# Reshaping a minibinder for glucose-1-phosphate thymidylyltransferase

The surface this binder covers is a row of short strands and their connecting loops, where isoleucine and leucine side chains lie among small polar ones. It belongs to a glucose-1-phosphate thymidylyltransferase from Nitrososphaerota, and the sequence shown may be just one domain of the enzyme.

Target: MKTGSKIEGPVIIGDNCLIDSETYVGPNTSIGENSKLSKCNVANSIIMSNCVIDCHLNIRDSIISFNSQINSKKSDSESKLFLLGEGTKISL

The binder is a 94-residue miniprotein that meets the target with helix 1, helix 4 and its closing loop.

Starting design: SEEEELKQMAKTHTKLLIKFVKEVGKNEEERKKEVEELKKEIAKAGKEEVEAANEAFKEFGLEPVDSEGDSSSRSDFLKFMARVIEFLRKYFFN

Here is the predicted structure of the unmutated complex.
Amino acid sequence: MKTGSKIEGPVIIGDNCLIDSETYVGPNTSIGENSKLSKCNVANSIIMSNCVIDCHLNIRDSIISFNSQINSKKSDSESKLFLLGEGTKISL
Amino acid sequence: SEEEELKQMAKTHTKLLIKFVKEVGKNEEERKKEVEELKKEIAKAGKEEVEAANEAFKEFGLEPVDSEGDSSSRSDFLKFMARVIEFLRKYFFN
């Protein structure tokens, strides 16, 4: 995990994940292997393997399936709910 | 403890799945059917995770499910997550 990230358990993080700077992973979150999270806040969510989340968003109560990508340049403190199927790519 | 934390995660993931079924269901009859399918998959998880999931079912006014799996002194959260993925298969992996 990178400097400047924070994890508040309980959390399960799979192998080879990158929890990058400015990222918070909050309670009750599962992150599948080979996923990268940057600049986002995530809690109470299921994130499956091979996801890339670089979004400046507060993600809660979400299910993000395999191979999904979320990119956002916009900052927004309001919680977002994502229900994404496999291989979904979102640019905001 | 780790075991208590994993049980809490099993409970909260089950609550998330129940909310998911409510969100994507087409009508009340389909939502009830999907809840029963969720219970069928959850029953295959470890006993401790099933007990935690049943707490979530009760919070939504749903009946508990009997565990089909063997008891384990060590949490088998990966087995529980495998059941979660199997339940979600029809929605995400067609």

Every structure and outcome here is computed, and none is a laboratory measurement. Each variant adds one mutation to the running best, initially the starting design, and is compared with it.

## 1. p.Leu6Tyr

Is p.Leu6Tyr worth synthesizing for tighter binding?

Result: Probably not; predicted binding looks unchanged. The binder's Leu6, early in helix 1, rests against the target's Ile12, and tyrosine does the same. Elsewhere, the binder's Arg89 gains the target's Phe66, while the binder's Met9 loses the target's Ser30. The larger ring seems to fit without adding much, so leucine stays.

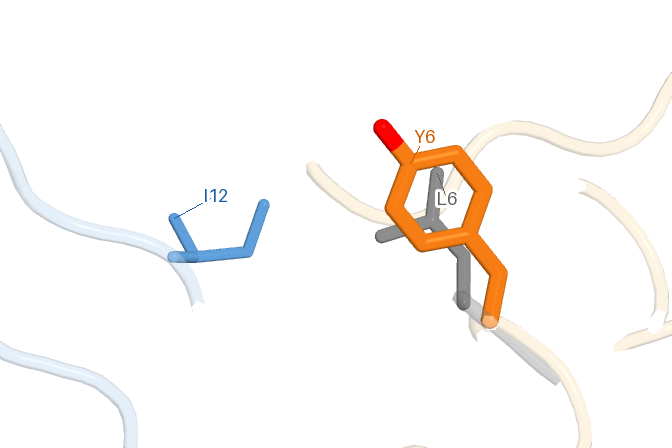
The p.Leu6Tyr mutation beside the target's Ile12, with the old side chain in gray, the new one in orange and target residues in blue. The close-ups each come from a single predicted structure, whose polar contacts are dashed; the text counts only contacts that most of the models share.

## 2. p.Gln8Asn

Can p.Gln8Asn out-bind the running best?

Result: No, it is predicted to fall short. The binder's Gln8, in helix 1, lies against the target's Pro10 and hydrogen-bonds to its Asn28. Asparagine keeps the amide but is one carbon shorter, and it only grazes both partners. The binder's Met9 also loses touch with Asn28. Reach probably matters here, and glutamine is kept.

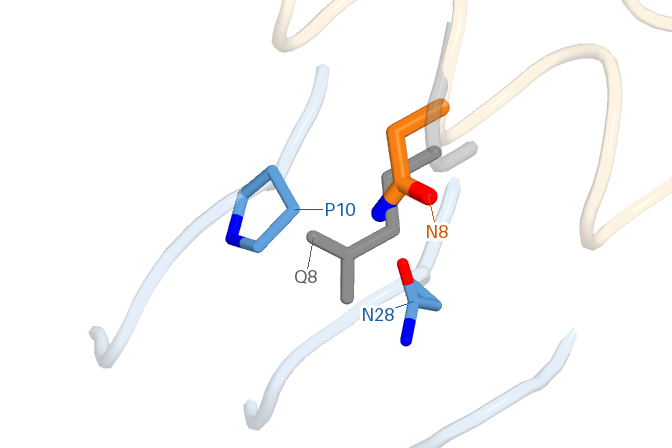
The p.Gln8Asn mutation with the target's Pro10 and Asn28.

## 3. p.His13Arg

Does p.His13Arg disrupt the binder's association with the target?

Result: Yes, predicted association is severely disrupted. The binder's His13, in helix 1, hydrogen-bonds to the target's Ser30 and nestles against both that serine and Ile46. With arginine, no reliable bound arrangement emerges, so there are no new contacts to read. A long, charged chain may be unable to replace a compact polar ring here. Histidine remains.

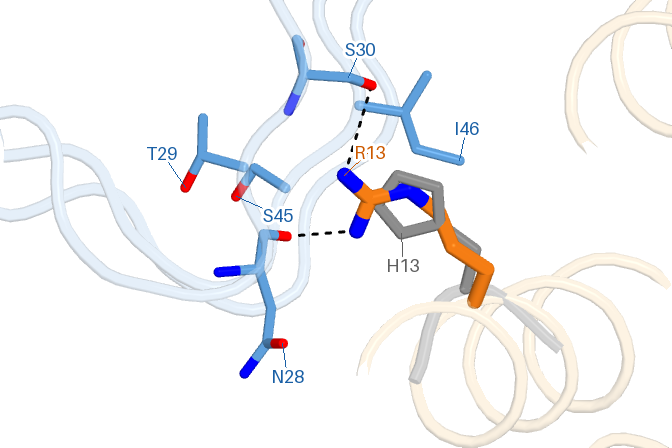
The p.His13Arg mutation with the target's Asn28, Thr29, Ser30, Ser45 and Ile46.

## 4. p.Gln8Phe

A quick check on p.Gln8Phe: gain, loss or wash?

Result: A predicted loss. Phenylalanine leans on the target's Asn28 but cannot make glutamine's hydrogen bond, and the contact with the target's Pro10 disappears. The binder's Leu16 also loses the target's Ser45. Both replacements for Gln8 give up that hydrogen bond, a plausible shared reason for their setbacks. Glutamine stays.

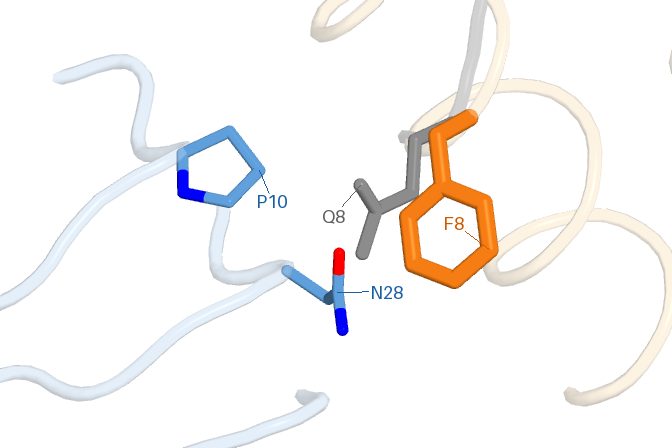
The p.Gln8Phe mutation with the target's Pro10 and Asn28.

## 5. p.Phe93Val

Would p.Phe93Val be worth making to tighten binding?

Result: Probably not; the prediction is about the same. The binder's Phe93, in the closing loop, touches the target's Phe66 and Glu86, whereas the smaller valine makes no consistent contact. This suggests that the ring contributes little in its present position. The mutation is not carried forward.

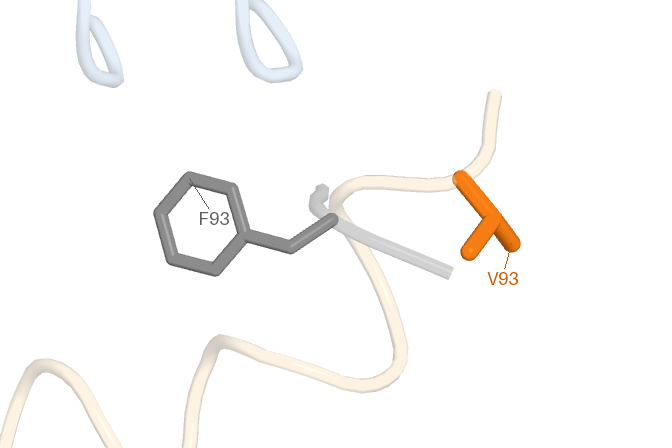
The p.Phe93Val mutation, with the old binder laid onto the new pose and no target residue near enough to draw.

## 6. p.Phe20Ala

Can p.Phe20Ala bind more tightly than the running best?

Result: Yes, it is predicted to. The binder's Phe20, in helix 1, covers the target's Ile63 and Leu83; alanine keeps only Leu83. However, the binder's Phe93 now reaches the target's Ile63 and Ser65, and also lies against Leu83, Leu84 and Gly85. The binder's Arg89 forms a salt bridge with the target's Glu86.

There are costs: the binder's Gln8, Met9 and Phe92 lose their contacts with the target's Pro10, Ser30 and Ser65, respectively. Removing the bulky ring plausibly lets the end of the binder settle into a better fit. This variant becomes the running best.

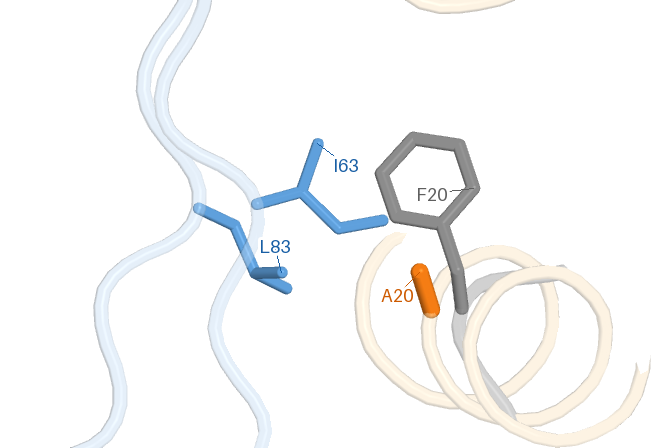
The p.Phe20Ala mutation with the target's Ile63 and Leu83.

## 7. p.Phe93Tyr

Does p.Phe93Tyr interfere with association?

Result: Yes, association is predicted to weaken. The binder's Phe93 now occupies a largely nonpolar patch formed by the target's Ile63, Ser65, Leu83, Leu84 and Gly85. Tyrosine leaves that patch and merely brushes the target's Glu86, while the binder's Met9 loses the target's Thr29. The added hydroxyl may be awkward to bury, so phenylalanine is retained.

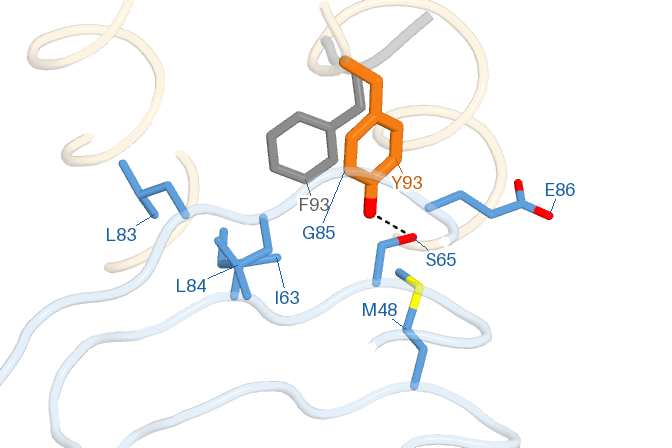
The p.Phe93Tyr mutation with the target's Met48, Ile63, Ser65, Leu83, Leu84, Gly85 and Glu86.

## 8. p.Leu16Phe

Is p.Leu16Phe a gain, a loss or a wash?

Result: A large predicted loss. The binder's Leu16, in helix 1, fits among the target's Ser45, Ile46, Asp61 and Ile63. With phenylalanine, the binder has no dependable placement on the target. Both side chains are hydrophobic, so the size and shape of the rigid ring are the likelier problem. Leucine stays.

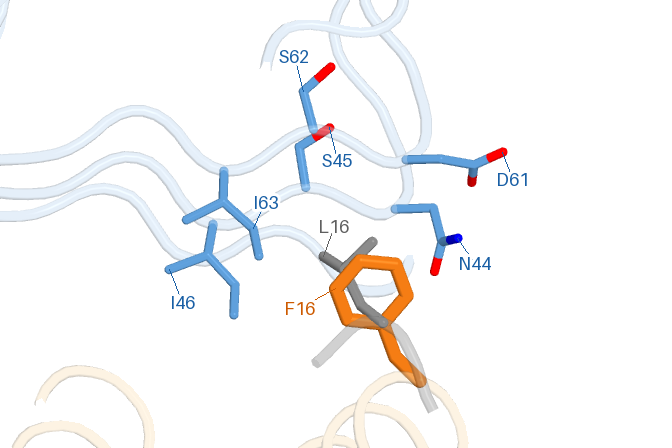
The p.Leu16Phe mutation with the target's Asn44, Ser45, Ile46, Asp61, Ser62 and Ile63.

## 9. p.Phe93Lys

Is p.Phe93Lys worth synthesizing if the goal is higher affinity?

Result: No, it is predicted to bind worse. Lysine makes no lasting contact with the target, abandoning the patch from Ile63 to Gly85 that phenylalanine covers. A charged tip generally favors water over such a surface, which would fit the setback with polar tyrosine. Phenylalanine stays.

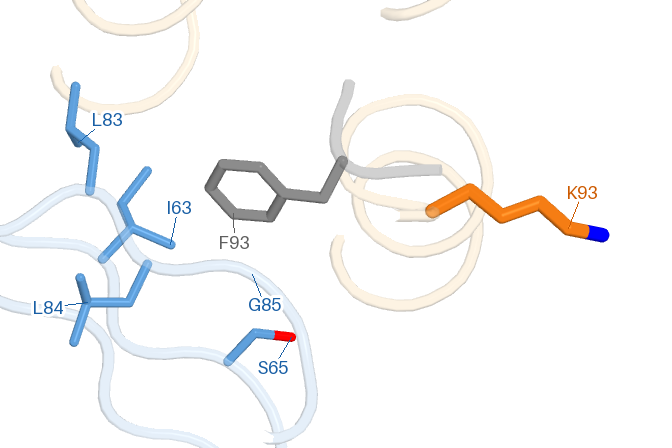
The p.Phe93Lys mutation with the target's Ile63, Ser65, Leu83, Leu84 and Gly85.

## 10. p.Leu16Trp

Can p.Leu16Trp outdo the running best?

Result: No, it falls far short in the prediction. Leucine's seat among the target's Ser45, Ile46, Asp61 and Ile63 gives way to a complex too uncertain to interpret. Tryptophan is larger still than phenylalanine, and the two results together suggest there is no room for an aromatic ring. Leucine is kept.

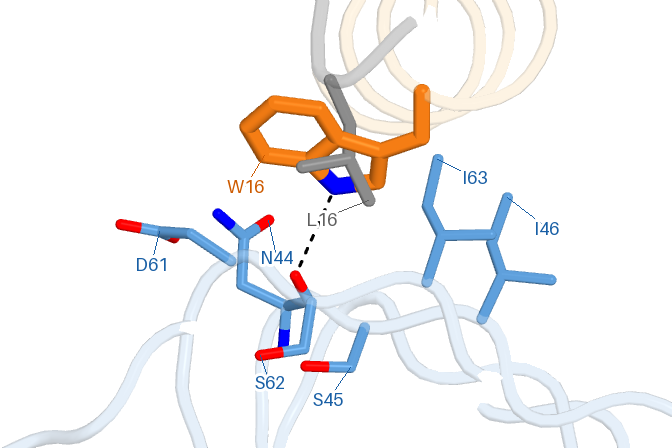
The p.Leu16Trp mutation with the target's Asn44, Ser45, Ile46, Asp61, Ser62 and Ile63.

## 11. p.Val24Phe

Does p.Val24Phe disrupt association with the target?

Result: No, predicted association is essentially unaffected. The binder's Val24, further along helix 1, only skims the target's Leu83, and phenylalanine makes fuller contact. But the binder's Ala20 loses Leu83, and its Phe93 loses the target's Ser65. The ring appears to trade one contact for others, so valine remains.

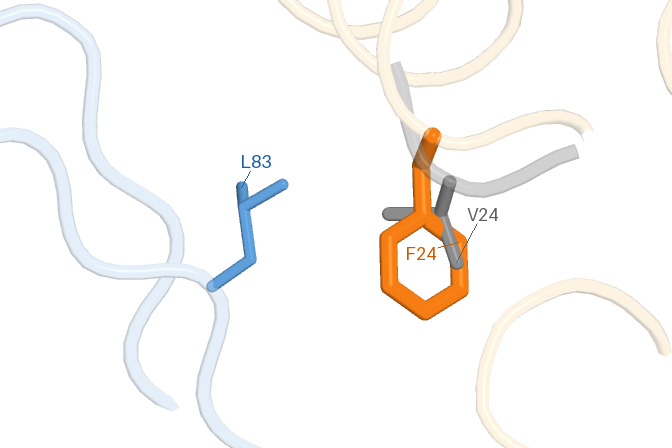
The p.Val24Phe mutation beside the target's Leu83.

## 12. p.Phe93Ile

Gain, loss or wash for p.Phe93Ile?

Result: A predicted wash. Isoleucine keeps the target's Leu83 and Gly85 but gives up Ile63, Ser65 and Leu84, and the binder's Met9 loses the target's Thr29. The contacts alone do not explain why this costs so little. Still, the nonpolar replacements at this position tie while the polar ones lose, so hydrophobicity may matter more than the ring. Phenylalanine stays.

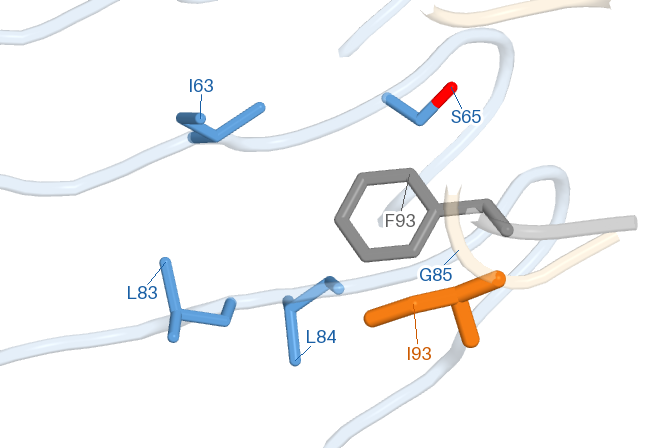
The p.Phe93Ile mutation with the target's Ile63, Ser65, Leu83, Leu84 and Gly85.

## 13. p.Leu17Phe

Does p.Leu17Phe merit synthesis as a tighter binder?

Result: No, it is predicted to bind much worse. The binder's Leu17, in helix 1, hardly reaches the target's Ile63, whereas phenylalanine presses on both Ile46 and Ile63. The binder's Gln8 and Met81 also gain the target's Pro10 and Ile46, respectively.

Meanwhile, the binder's Leu6 loses the target's Ile12, and its Leu88, in helix 4, loses the target's Met48 and Ile63. The ring may wedge into the interface at the expense of better-fitting contacts. Leucine is retained.

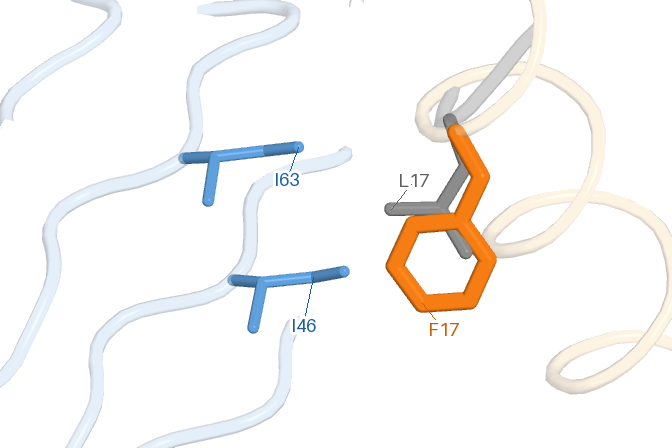
The p.Leu17Phe mutation with the target's Ile46 and Ile63.

## 14. p.Leu88Ile

Can p.Leu88Ile out-bind the running best?

Result: No, the prediction is a tie. Like leucine, isoleucine at this helix 4 position lies against the target's Met48 and Ile63, although the binder's Phe93 loses the target's Ser65. Either branching pattern seems to suit these nonpolar partners. Leucine stays.

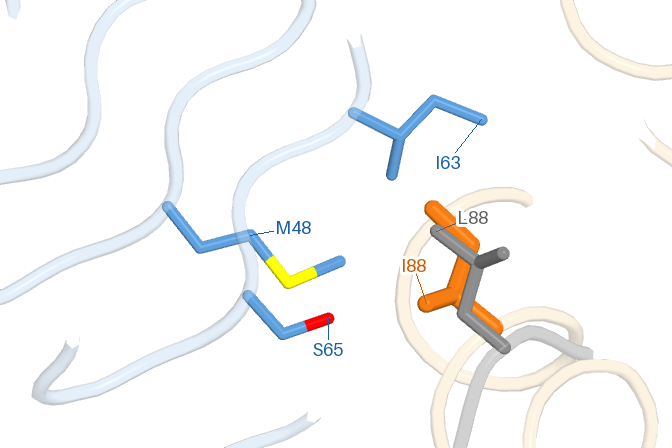
The p.Leu88Ile mutation with the target's Met48, Ile63 and Ser65.

## 15. p.Phe77Tyr

Does p.Phe77Tyr disturb the binder's association?

Result: Yes, the predicted disruption is large. Phenylalanine and tyrosine at this helix 4 position both rest on the target's Ile12. However, the binder's His13 swaps its hydrogen bond to the target's Ser30 for one to the backbone of the target's Asn28, and the binder's Phe93 loses the target's Ser65. The added hydroxyl may upset the arrangement around His13, a position already seen to be sensitive. Phenylalanine is kept.

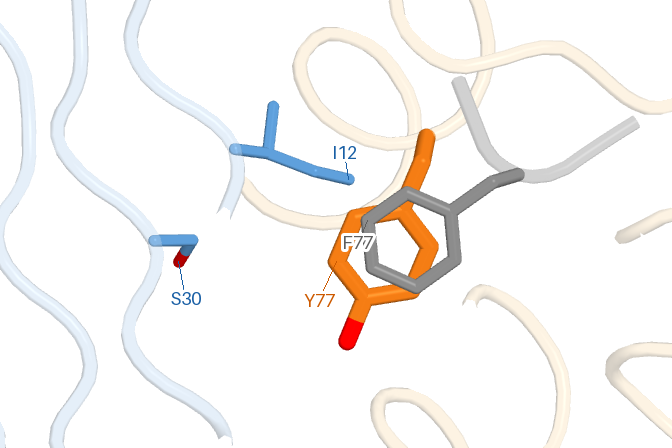
The p.Phe77Tyr mutation with the target's Ile12 and Ser30.

## 16. p.Val84Ile

A quick check on p.Val84Ile: gain, loss or wash?

Result: A predicted gain. The binder's Val84, in helix 4, makes only glancing contact with the target's Ile46, and so does isoleucine. The contacts do not explain the improvement, though the extra carbon might fill a small gap within the binder or beside the interface. This variant becomes the running best.

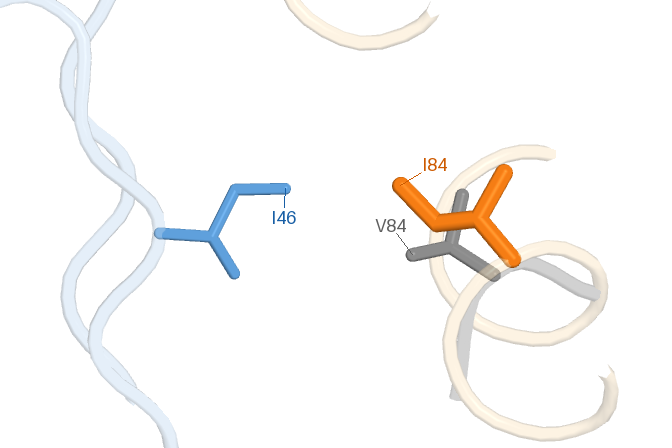
The p.Val84Ile mutation beside the target's Ile46.

## What this target wants from a binder

The best design carries p.Phe20Ala and p.Val84Ile. It is predicted to bind far better than the starting design, and its interface is modelled with confidence.

Final design: SEEEELKQMAKTHTKLLIKAVKEVGKNEEERKKEVEELKKEIAKAGKEEVEAANEAFKEFGLEPVDSEGDSSSRSDFLKFMARIIEFLRKYFFN

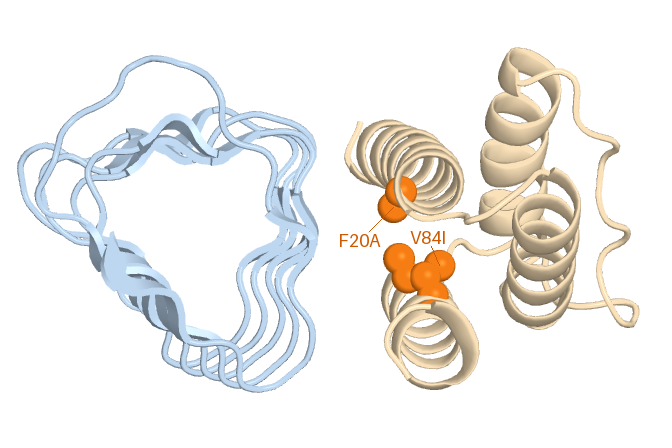
The whole final complex, with the target in pale blue, the binder in pale orange and the side chains that differ from the start as orange spheres.

Along helix 1, the predictions favor nonpolar side chains punctuated by well-placed polar ones. The binder's Leu6 and Met9 cover the region around the target's Ile12, and its Leu16 fits between the target's Ile46 and Ile63. The binder's Thr12 and His13 hydrogen-bond to the target's Asn28 and Ser30, respectively. Glutamine is preferred at binder position 8, although it is not among the final design's main contacts, and a small alanine is favored over phenylalanine at position 20.

Helix 4 supplies more nonpolar cover: the binder's Phe77 meets the target's Ile12, while its Ile85 and Leu88 span the target's Met48, Ile63 and Phe66. Isoleucine is favored over valine at binder position 84, and the binder's Arg89 pairs with the target's Glu86. In the closing loop, position 93 favors a hydrophobic side chain against the target's Leu83 and Gly85.

The predictions argue against aromatic bulk at binder positions 16 and 17, arginine at 13, tyrosine at 77, and tyrosine or lysine at 93. Overall, they favor side chains that leave room for both helices to settle onto the target.